# Mutational analysis of a minibinder against an acyl carrier protein

The target was an acyl carrier protein from Actinomycetes.

Target sequence: MTSPATTGPAYAAVLAEVTDALHTVLDDLELDDTPITPDTRFVEDLDLESIDLVTLTAELGGRYGDRVDFPAWFASLELSDIIGLTVGQLVQYIAGCLR

Starting binder sequence: SNLERAEKKKREFLIESFKFARFLMKEIQPEYEEAKKEIEREVEENGDEDPDELRARLYARFYAWVGEQLEPYREEEREAKKELEEEVRKILGQ

Backbone model:
Amino acid sequence: MTSPATTGPAYAAVLAEVTDALHTVLDDLELDDTPITPDTRFVEDLDLESIDLVTLTAELGGRYGDRVDFPAWFASLELSDIIGLTVGQLVQYIAGCLR
Amino acid sequence: SNLERAEKKKREFLIESFKFARFLMKEIQPEYEEAKKEIEREVEENGDEDPDELRARLYARFYAWVGEQLEPYREEEREAKKELEEEVRKILGQ
């Protein structure tokens, strides 16, 4: 059984949007041509600073409007979650909100 | 070991940086709630516009404002990270 939140056109569209937002936010951090995948970790793989993660959620907030509550999502994250937080986890949250 | 000390410094920096980012998002939250009310009021008052397109534009404006508020802190964090990297180099003897 395939979950709509992890596969399919909606998931792929959200992944593409998040990837584009990452390039927009982090262009001065020399984000390489390395592919961004659902397994990419913001901290360990992208060396992302925490303010950049907030900036990413603001950029995505501008794209999704009231369909996704990014302040609530960010406020719910535990410190232990952040070190392993992946692009796919964010994409899954957004895709879930859009359903 | 010096490698373990360096890695501990990096992890502590990330944890403290994230605590600060969460604090900033909580400080923005009242502005977000007020913006939601204002946006819905404008959508109701501008019946000639497509409500979904108007919402999208108004949320984009709000989040652009958020980005502007964050920019000084992004600059401060870049500077702090450079200091961390120098400290790590000293720990590792490089």

All structures and effects reported here were computed by structure prediction rather than measured.

## 1. Alanine 21 to methionine

The complex formed with the binder bearing alanine 21 to methionine was predicted to be about as tight as that of the starting design, the initial baseline. In the binder's first helix, Ala21 lay against target Ser50 and Phe74. Methionine kept Ser50 and reached target Leu53, Val54 and Ile82, but lost Phe74, while other binder contacts shifted. Gains and losses may have cancelled, and alanine was retained.

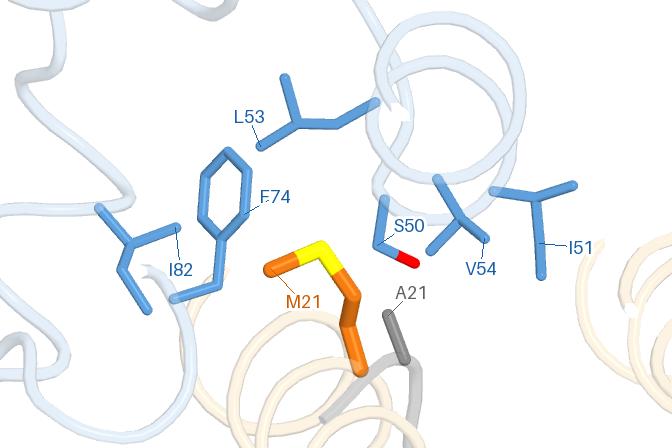
Alanine 21 (gray) to methionine (orange), with target residues including Ser50, Val54 and Phe74 in blue. In every panel, a dashed line is a polar contact in that particular model; some don't hold up in repeat predictions, and the text doesn't count them.

## 2. Tyrosine 59 to phenylalanine

The model estimated that tyrosine 59 to phenylalanine left binding essentially unchanged. From the binder's second helix, either ring rested against target Gly65 and Asp66, suggesting that the hydroxyl group contributed little. The baseline kept tyrosine.

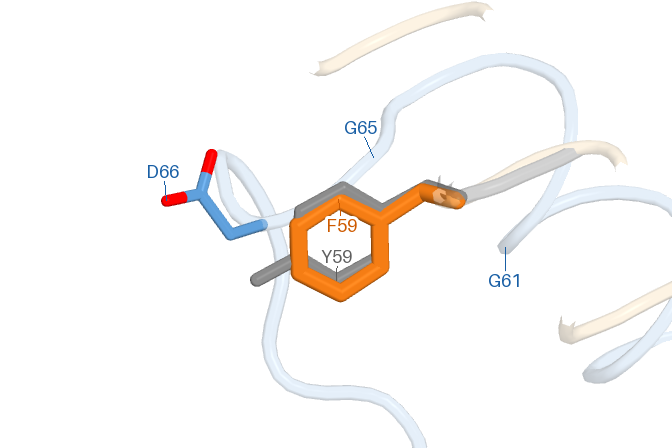
Tyrosine 59 to phenylalanine, beside target Gly61, Gly65 and Asp66.

## 3. Glutamine 29 to leucine

For glutamine 29 to leucine, the computed result was tighter binding. Gln29, in the binder's first helix, had no persistent contact with the target, whereas leucine met target Pro71 and Ala72. An aliphatic side chain probably suited this small nonpolar patch better than a polar amide did. This variant became the baseline.

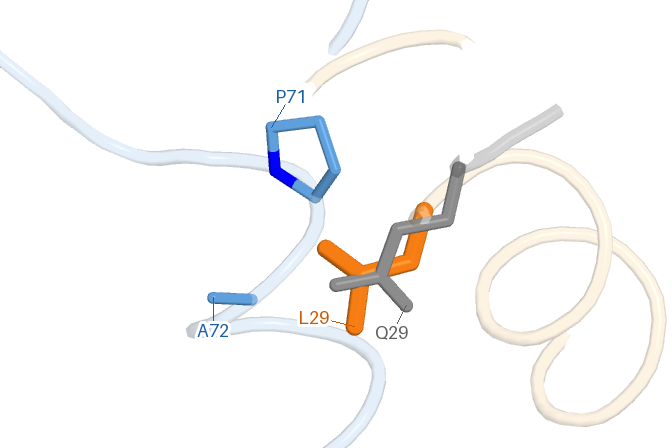
Glutamine 29 to leucine, with target Pro71 and Ala72.

## 4. Arginine 22 to tyrosine

With arginine 22 to tyrosine, the modelled complex was far looser than that of the baseline. Arg22, in the binder's first helix, had lain against target Ile82. Tyrosine instead touched target Ala75 and hydrogen-bonded to its backbone. A rigid, neutral ring may have been a poor substitute for a flexible cation facing an acidic protein, and the mutation was discarded.

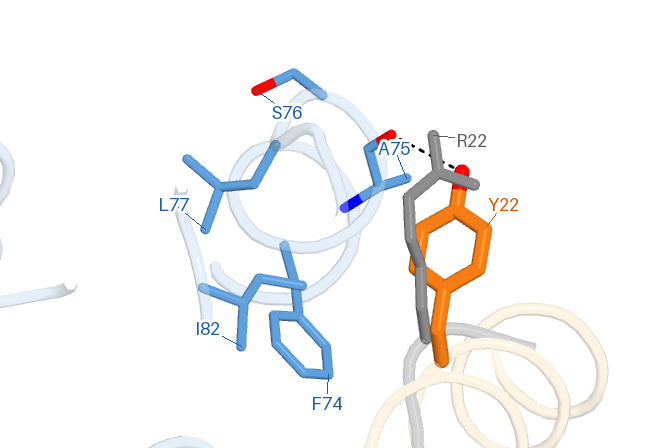
Arginine 22 to tyrosine, near target Ala75, Leu77 and Ile82.

## 5. Arginine 22 to lysine

The model estimated that arginine 22 to lysine strengthened binding. Lysine preserved the contact with target Ile82 and added a hydrogen bond to the backbone of target Leu77. Elsewhere, binder Arg78 gained a salt bridge to target Asp52. Unlike tyrosine, lysine conserved charge and flexibility, and its compact amine perhaps fitted the target loop better than a guanidinium group. The mutation was carried forward.

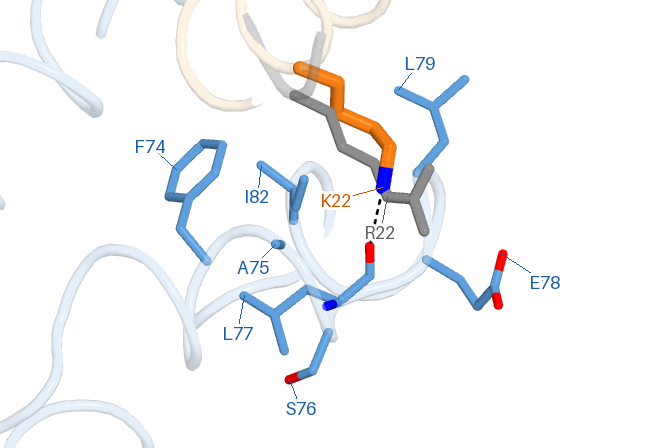
Arginine 22 to lysine, with target Phe74 through Leu79 and Ile82.

## 6. Arginine 78 to lysine

Computed binding was essentially unaltered by arginine 78 to lysine. In the binder's second helix, Arg78 formed salt bridges with target Glu30 and Asp52, while lysine found no lasting partner. These ion pairs apparently added little, as is common where water competes for the charges. Arginine stayed.

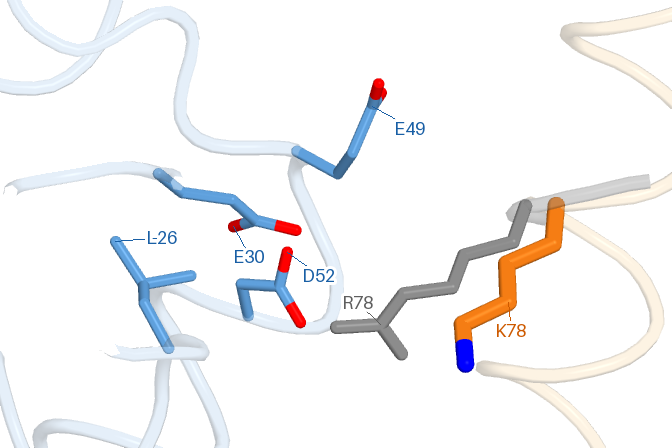
Arginine 78 to lysine, near target Glu30, Glu49 and Asp52.

## 7. Leucine 29 to glutamine

The complex bearing the reversion of leucine 29 to glutamine was predicted to be looser than that of the baseline. Glutamine still touched target Pro71, but the losses elsewhere included the hydrogen bond from binder Tyr32 to target Asp69 and the contact of binder Tyr63 with Pro71. Together with variant 3, this suggested that the proline was better served by a nonpolar neighbour. Leucine was kept.

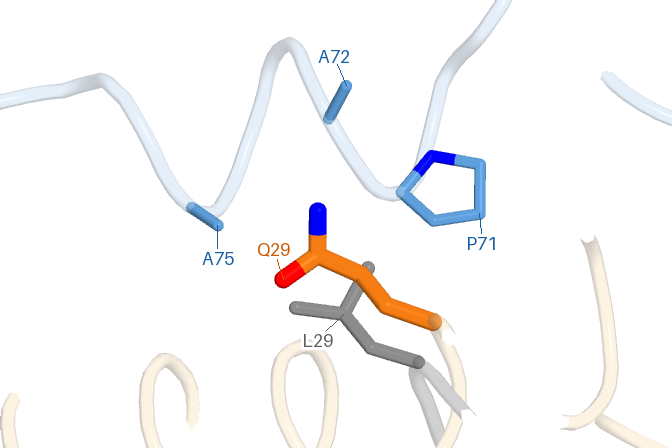
Leucine 29 to glutamine, beside target Pro71, Ala72 and Ala75.

## 8. Leucine 70 to methionine

By the model's estimate, leucine 70 to methionine made no appreciable difference to binding. Leu70, in the binder's second helix, sat against target Ile51, Val54 and Thr55, and methionine retained Ile51 and Val54. Either hydrophobic side chain seemed adequate to cover this surface, and the baseline stood.

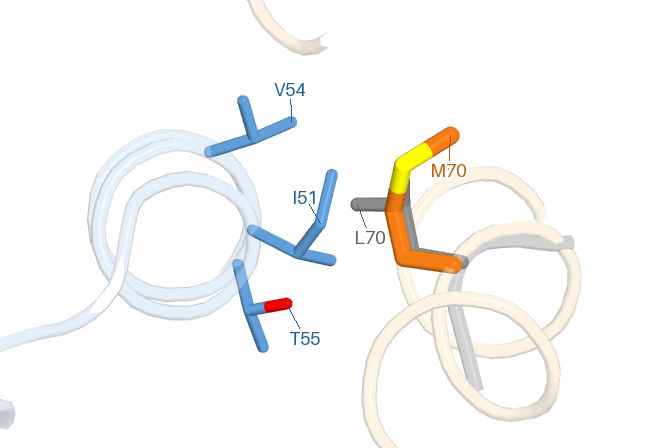
Leucine 70 to methionine, with target Ile51, Val54 and Thr55.

## 9. Phenylalanine 20 to methionine

Weaker binding was computed for phenylalanine 20 to methionine. Both side chains reached target Ile51 from the first helix, but in the variant, binder Leu70 and Tyr73 lost touch with that residue. The broad ring may have helped to organize a hydrophobic cluster around Ile51 in a way that a flexible chain could not. Phenylalanine was retained.

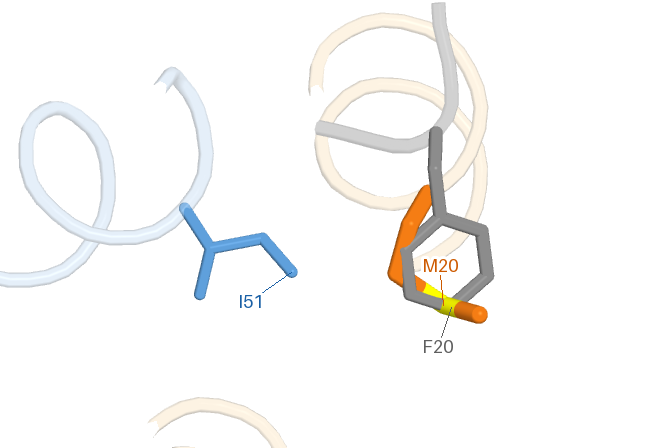
Phenylalanine 20 to methionine, beside target Ile51.

## 10. Tyrosine 59 to asparagine

The binder bearing tyrosine 59 to asparagine was expected to form a far looser complex than the baseline. Asparagine touched target Gly65 but no longer Asp66, and binder Arg74 lost its hydrogen bond to the backbone of target Val25. Since phenylalanine had been tolerated, the missing ring was a likelier cause than the missing hydroxyl. The variant was set aside.

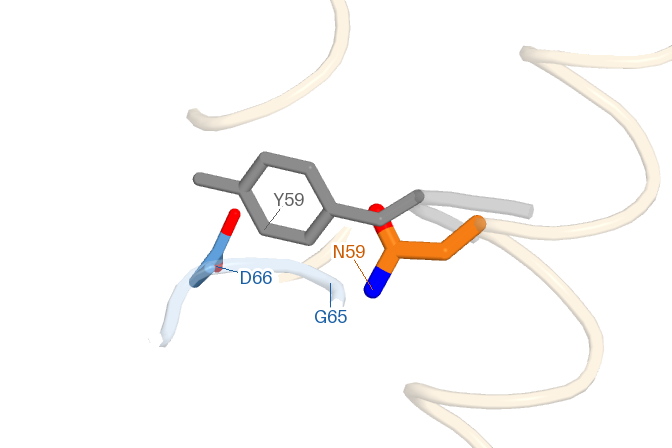
Tyrosine 59 to asparagine, with target Gly65 and Asp66.

## 11. Glutamate 77 to leucine

The model estimated that glutamate 77 to leucine diminished binding. Although Glu77, in the binder's second helix, lay near the like charge of target Glu49, it hydrogen-bonded to the backbone of target Ser50 and Ile51 and to the Ser50 side chain. Leucine kept only a nonpolar contact with Ile51. Free backbone amides at the start of a helix are good partners for a carboxylate, and these bonds probably outweighed the repulsion. Glutamate remained.

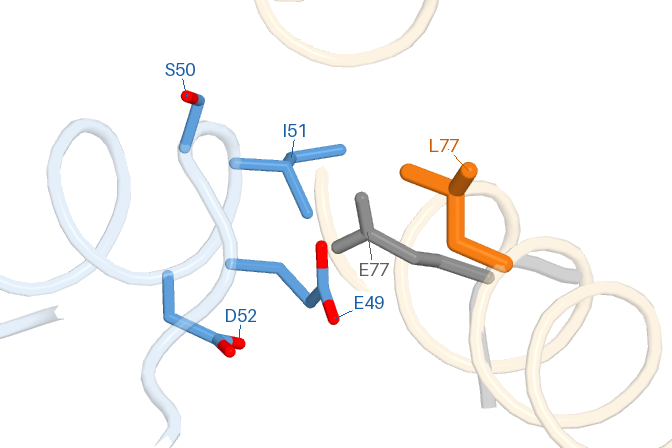
Glutamate 77 to leucine, near target Glu49, Ser50, Ile51 and Asp52.

## 12. Tyrosine 32 to lysine

Tighter binding was computed for tyrosine 32 to lysine. Tyr32, in the binder's first helix, had hydrogen-bonded to target Asp69 and leaned on target Pro71. Lysine formed a salt bridge with Asp69 while still touching Pro71, which binder Ile28 now also reached. A charged tip on a hydrocarbon stem plausibly matched this pairing of an acid and a proline. The variant became the baseline.

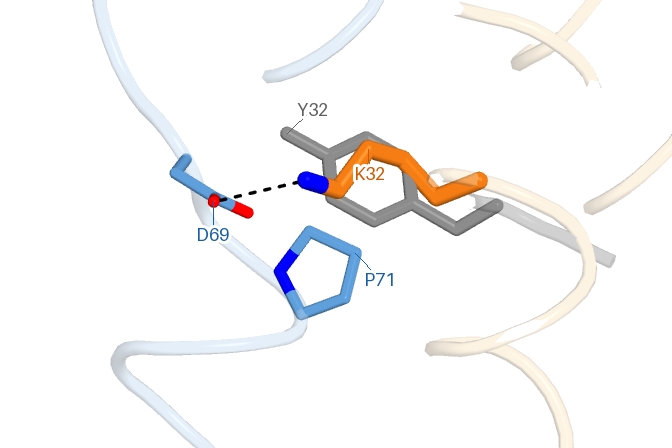
Tyrosine 32 to lysine, with target Asp69 and Pro71.

## 13. Arginine 78 to lysine in the Lys32 background

With arginine 78 to lysine, the predicted complex was about as tight as that of the new baseline. This time both side chains formed a salt bridge with target Asp52. The exchange had thus been neutral whether or not the bridge survived, implying a minor role for it. Arginine was again retained.

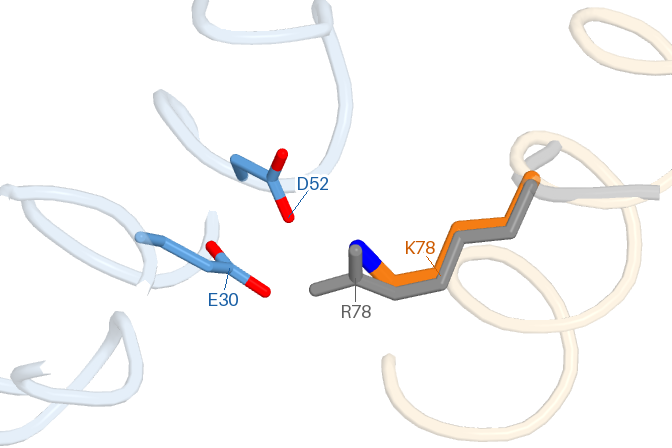
Arginine 78 to lysine, beside target Glu30 and Asp52.

## 14. Lysine 9 to leucine

The model indicated that lysine 9 to leucine did not appreciably change binding. Neither residue engaged the target from this site early in the binder's first helix, so the added hydrophobic surface presumably had nothing to cover. The mutation was not adopted.

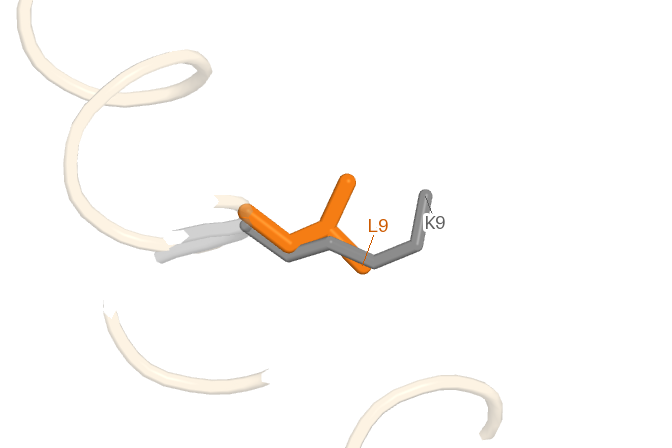
Lysine 9 to leucine, with no target residue close enough to be drawn.

## 15. Glutamate 75 to lysine

For glutamate 75 to lysine, computed binding stayed about the same. This position in the binder's second helix made no stable target contact with either charge. Extra positive charge without a partner evidently offered little, even against an acidic target, and glutamate was kept.

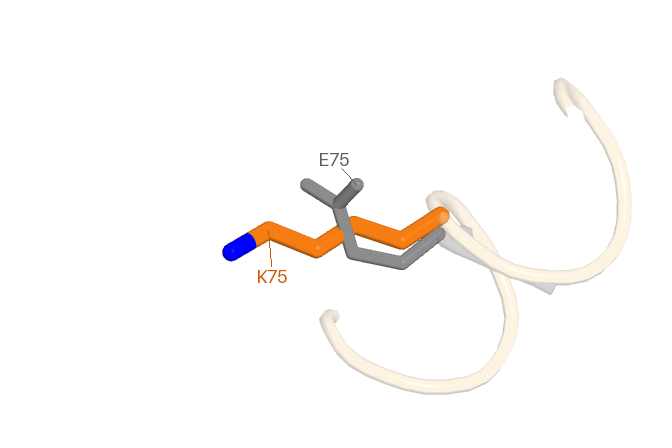
Glutamate 75 to lysine, with no target residue near enough to show.

## 16. Phenylalanine 20 to isoleucine

The complex bearing phenylalanine 20 to isoleucine was predicted to be looser than that of the baseline. Isoleucine only grazed target Ile51. Binder Ser17 lost its backbone hydrogen bond to target Ser50, and binder Phe18 exchanged target Val43 and Ser50 for Glu78 and Leu79. As with methionine, hydrophobicity alone seemed unable to replace the ring, and phenylalanine stayed.

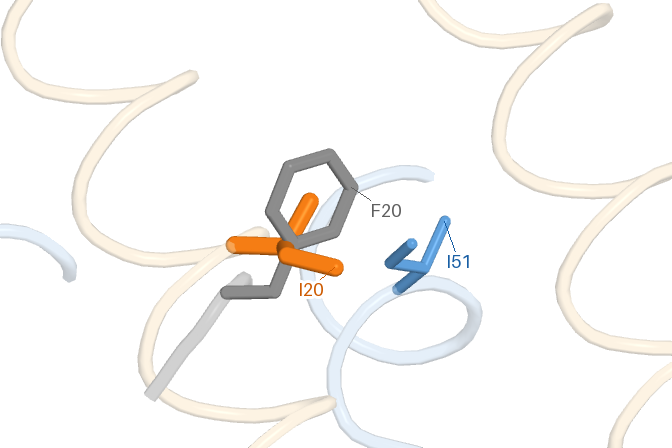
Phenylalanine 20 to isoleucine, with target Ile51.

## 17. Tyrosine 59 to glycine

The model estimated that tyrosine 59 to glycine greatly diminished binding. Without a side chain, the position lost contact with target Gly65 and Asp66. Glycine can also destabilize a helix, but loss of the ring was the simplest explanation covering both glycine and asparagine. Tyrosine was retained.

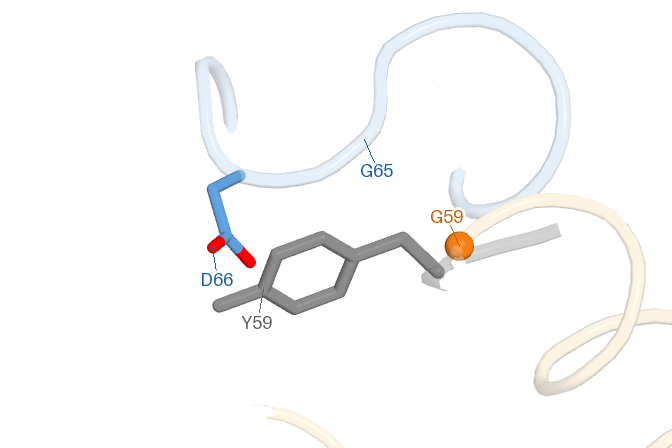
Tyrosine 59 to glycine, near target Gly65 and Asp66.

## 18. Proline 30 to lysine

For proline 30 to lysine, the computed result was tighter binding. Neither residue made lasting contact with the target, so direct interactions did not explain the outcome. Binder Met25 gained contact with target Thr57, while binder Leu70 lost target Ile51. Removing proline may have let the first helix settle differently against the target. The mutation was carried forward.

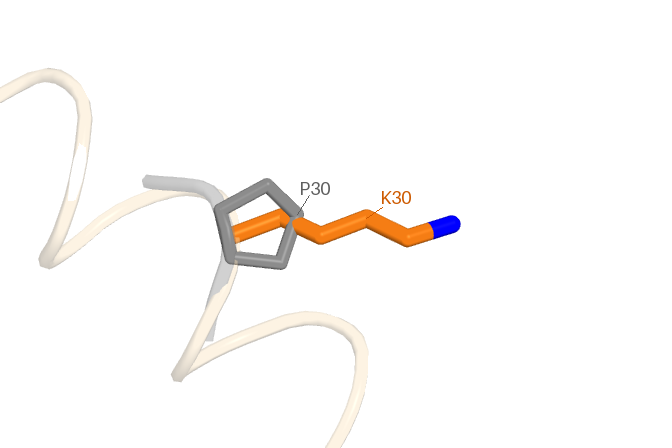
Proline 30 to lysine, with no target residue close enough to appear.

## The final design and the preferences of the target

The best design was variant 18, which combined arginine 22 to lysine, glutamine 29 to leucine, proline 30 to lysine and tyrosine 32 to lysine. Its interface was modelled with confidence, and its predicted binding was far stronger than that of the starting design.

Final binder sequence: SNLERAEKKKREFLIESFKFAKFLMKEILKEKEEAKKEIEREVEENGDEDPDELRARLYARFYAWVGEQLEPYREEEREAKKELEEEVRKILGQ

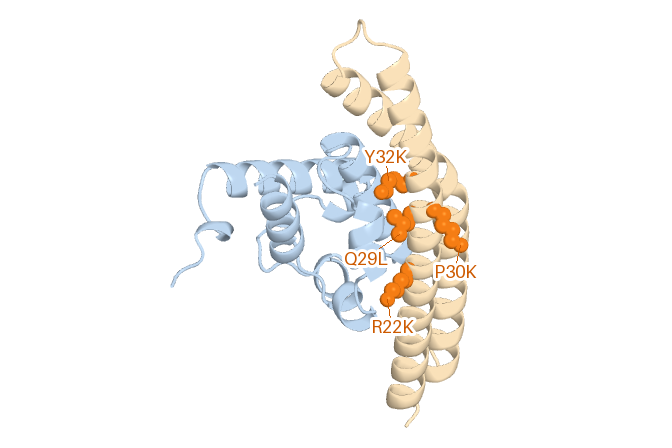
The final complex, with the target in pale blue, the binder in pale orange and the side chains that differ from the start as orange spheres.

The predictions favored aromatic rings at binder position 59, against target Gly65 and Asp66, and at position 20, against target Ile51. Around target Pro71, they favored nonpolar leucine at position 29 and, at position 32, a lysine able to pair with target Asp69. The target's backbone was best met by lysine at position 22, bonding to Leu77, and by glutamate at position 77, bonding to Ser50 and Ile51. Position 30 did better with lysine than with proline, and position 70 accepted either leucine or methionine. Binder Phe18, Met25, Tyr63 and Arg74 also lined the interface, but their preferences were not tested.

The predictions argued against small side chains at position 59, tyrosine at 22, aliphatic replacements at 20, a polar amide at 29 and a hydrophobic substitute for the carboxylate at 77. Enlarging residue 21, exchanging cations at 78 and altering the charge at the noncontacting positions 9 and 75 brought no predicted benefit.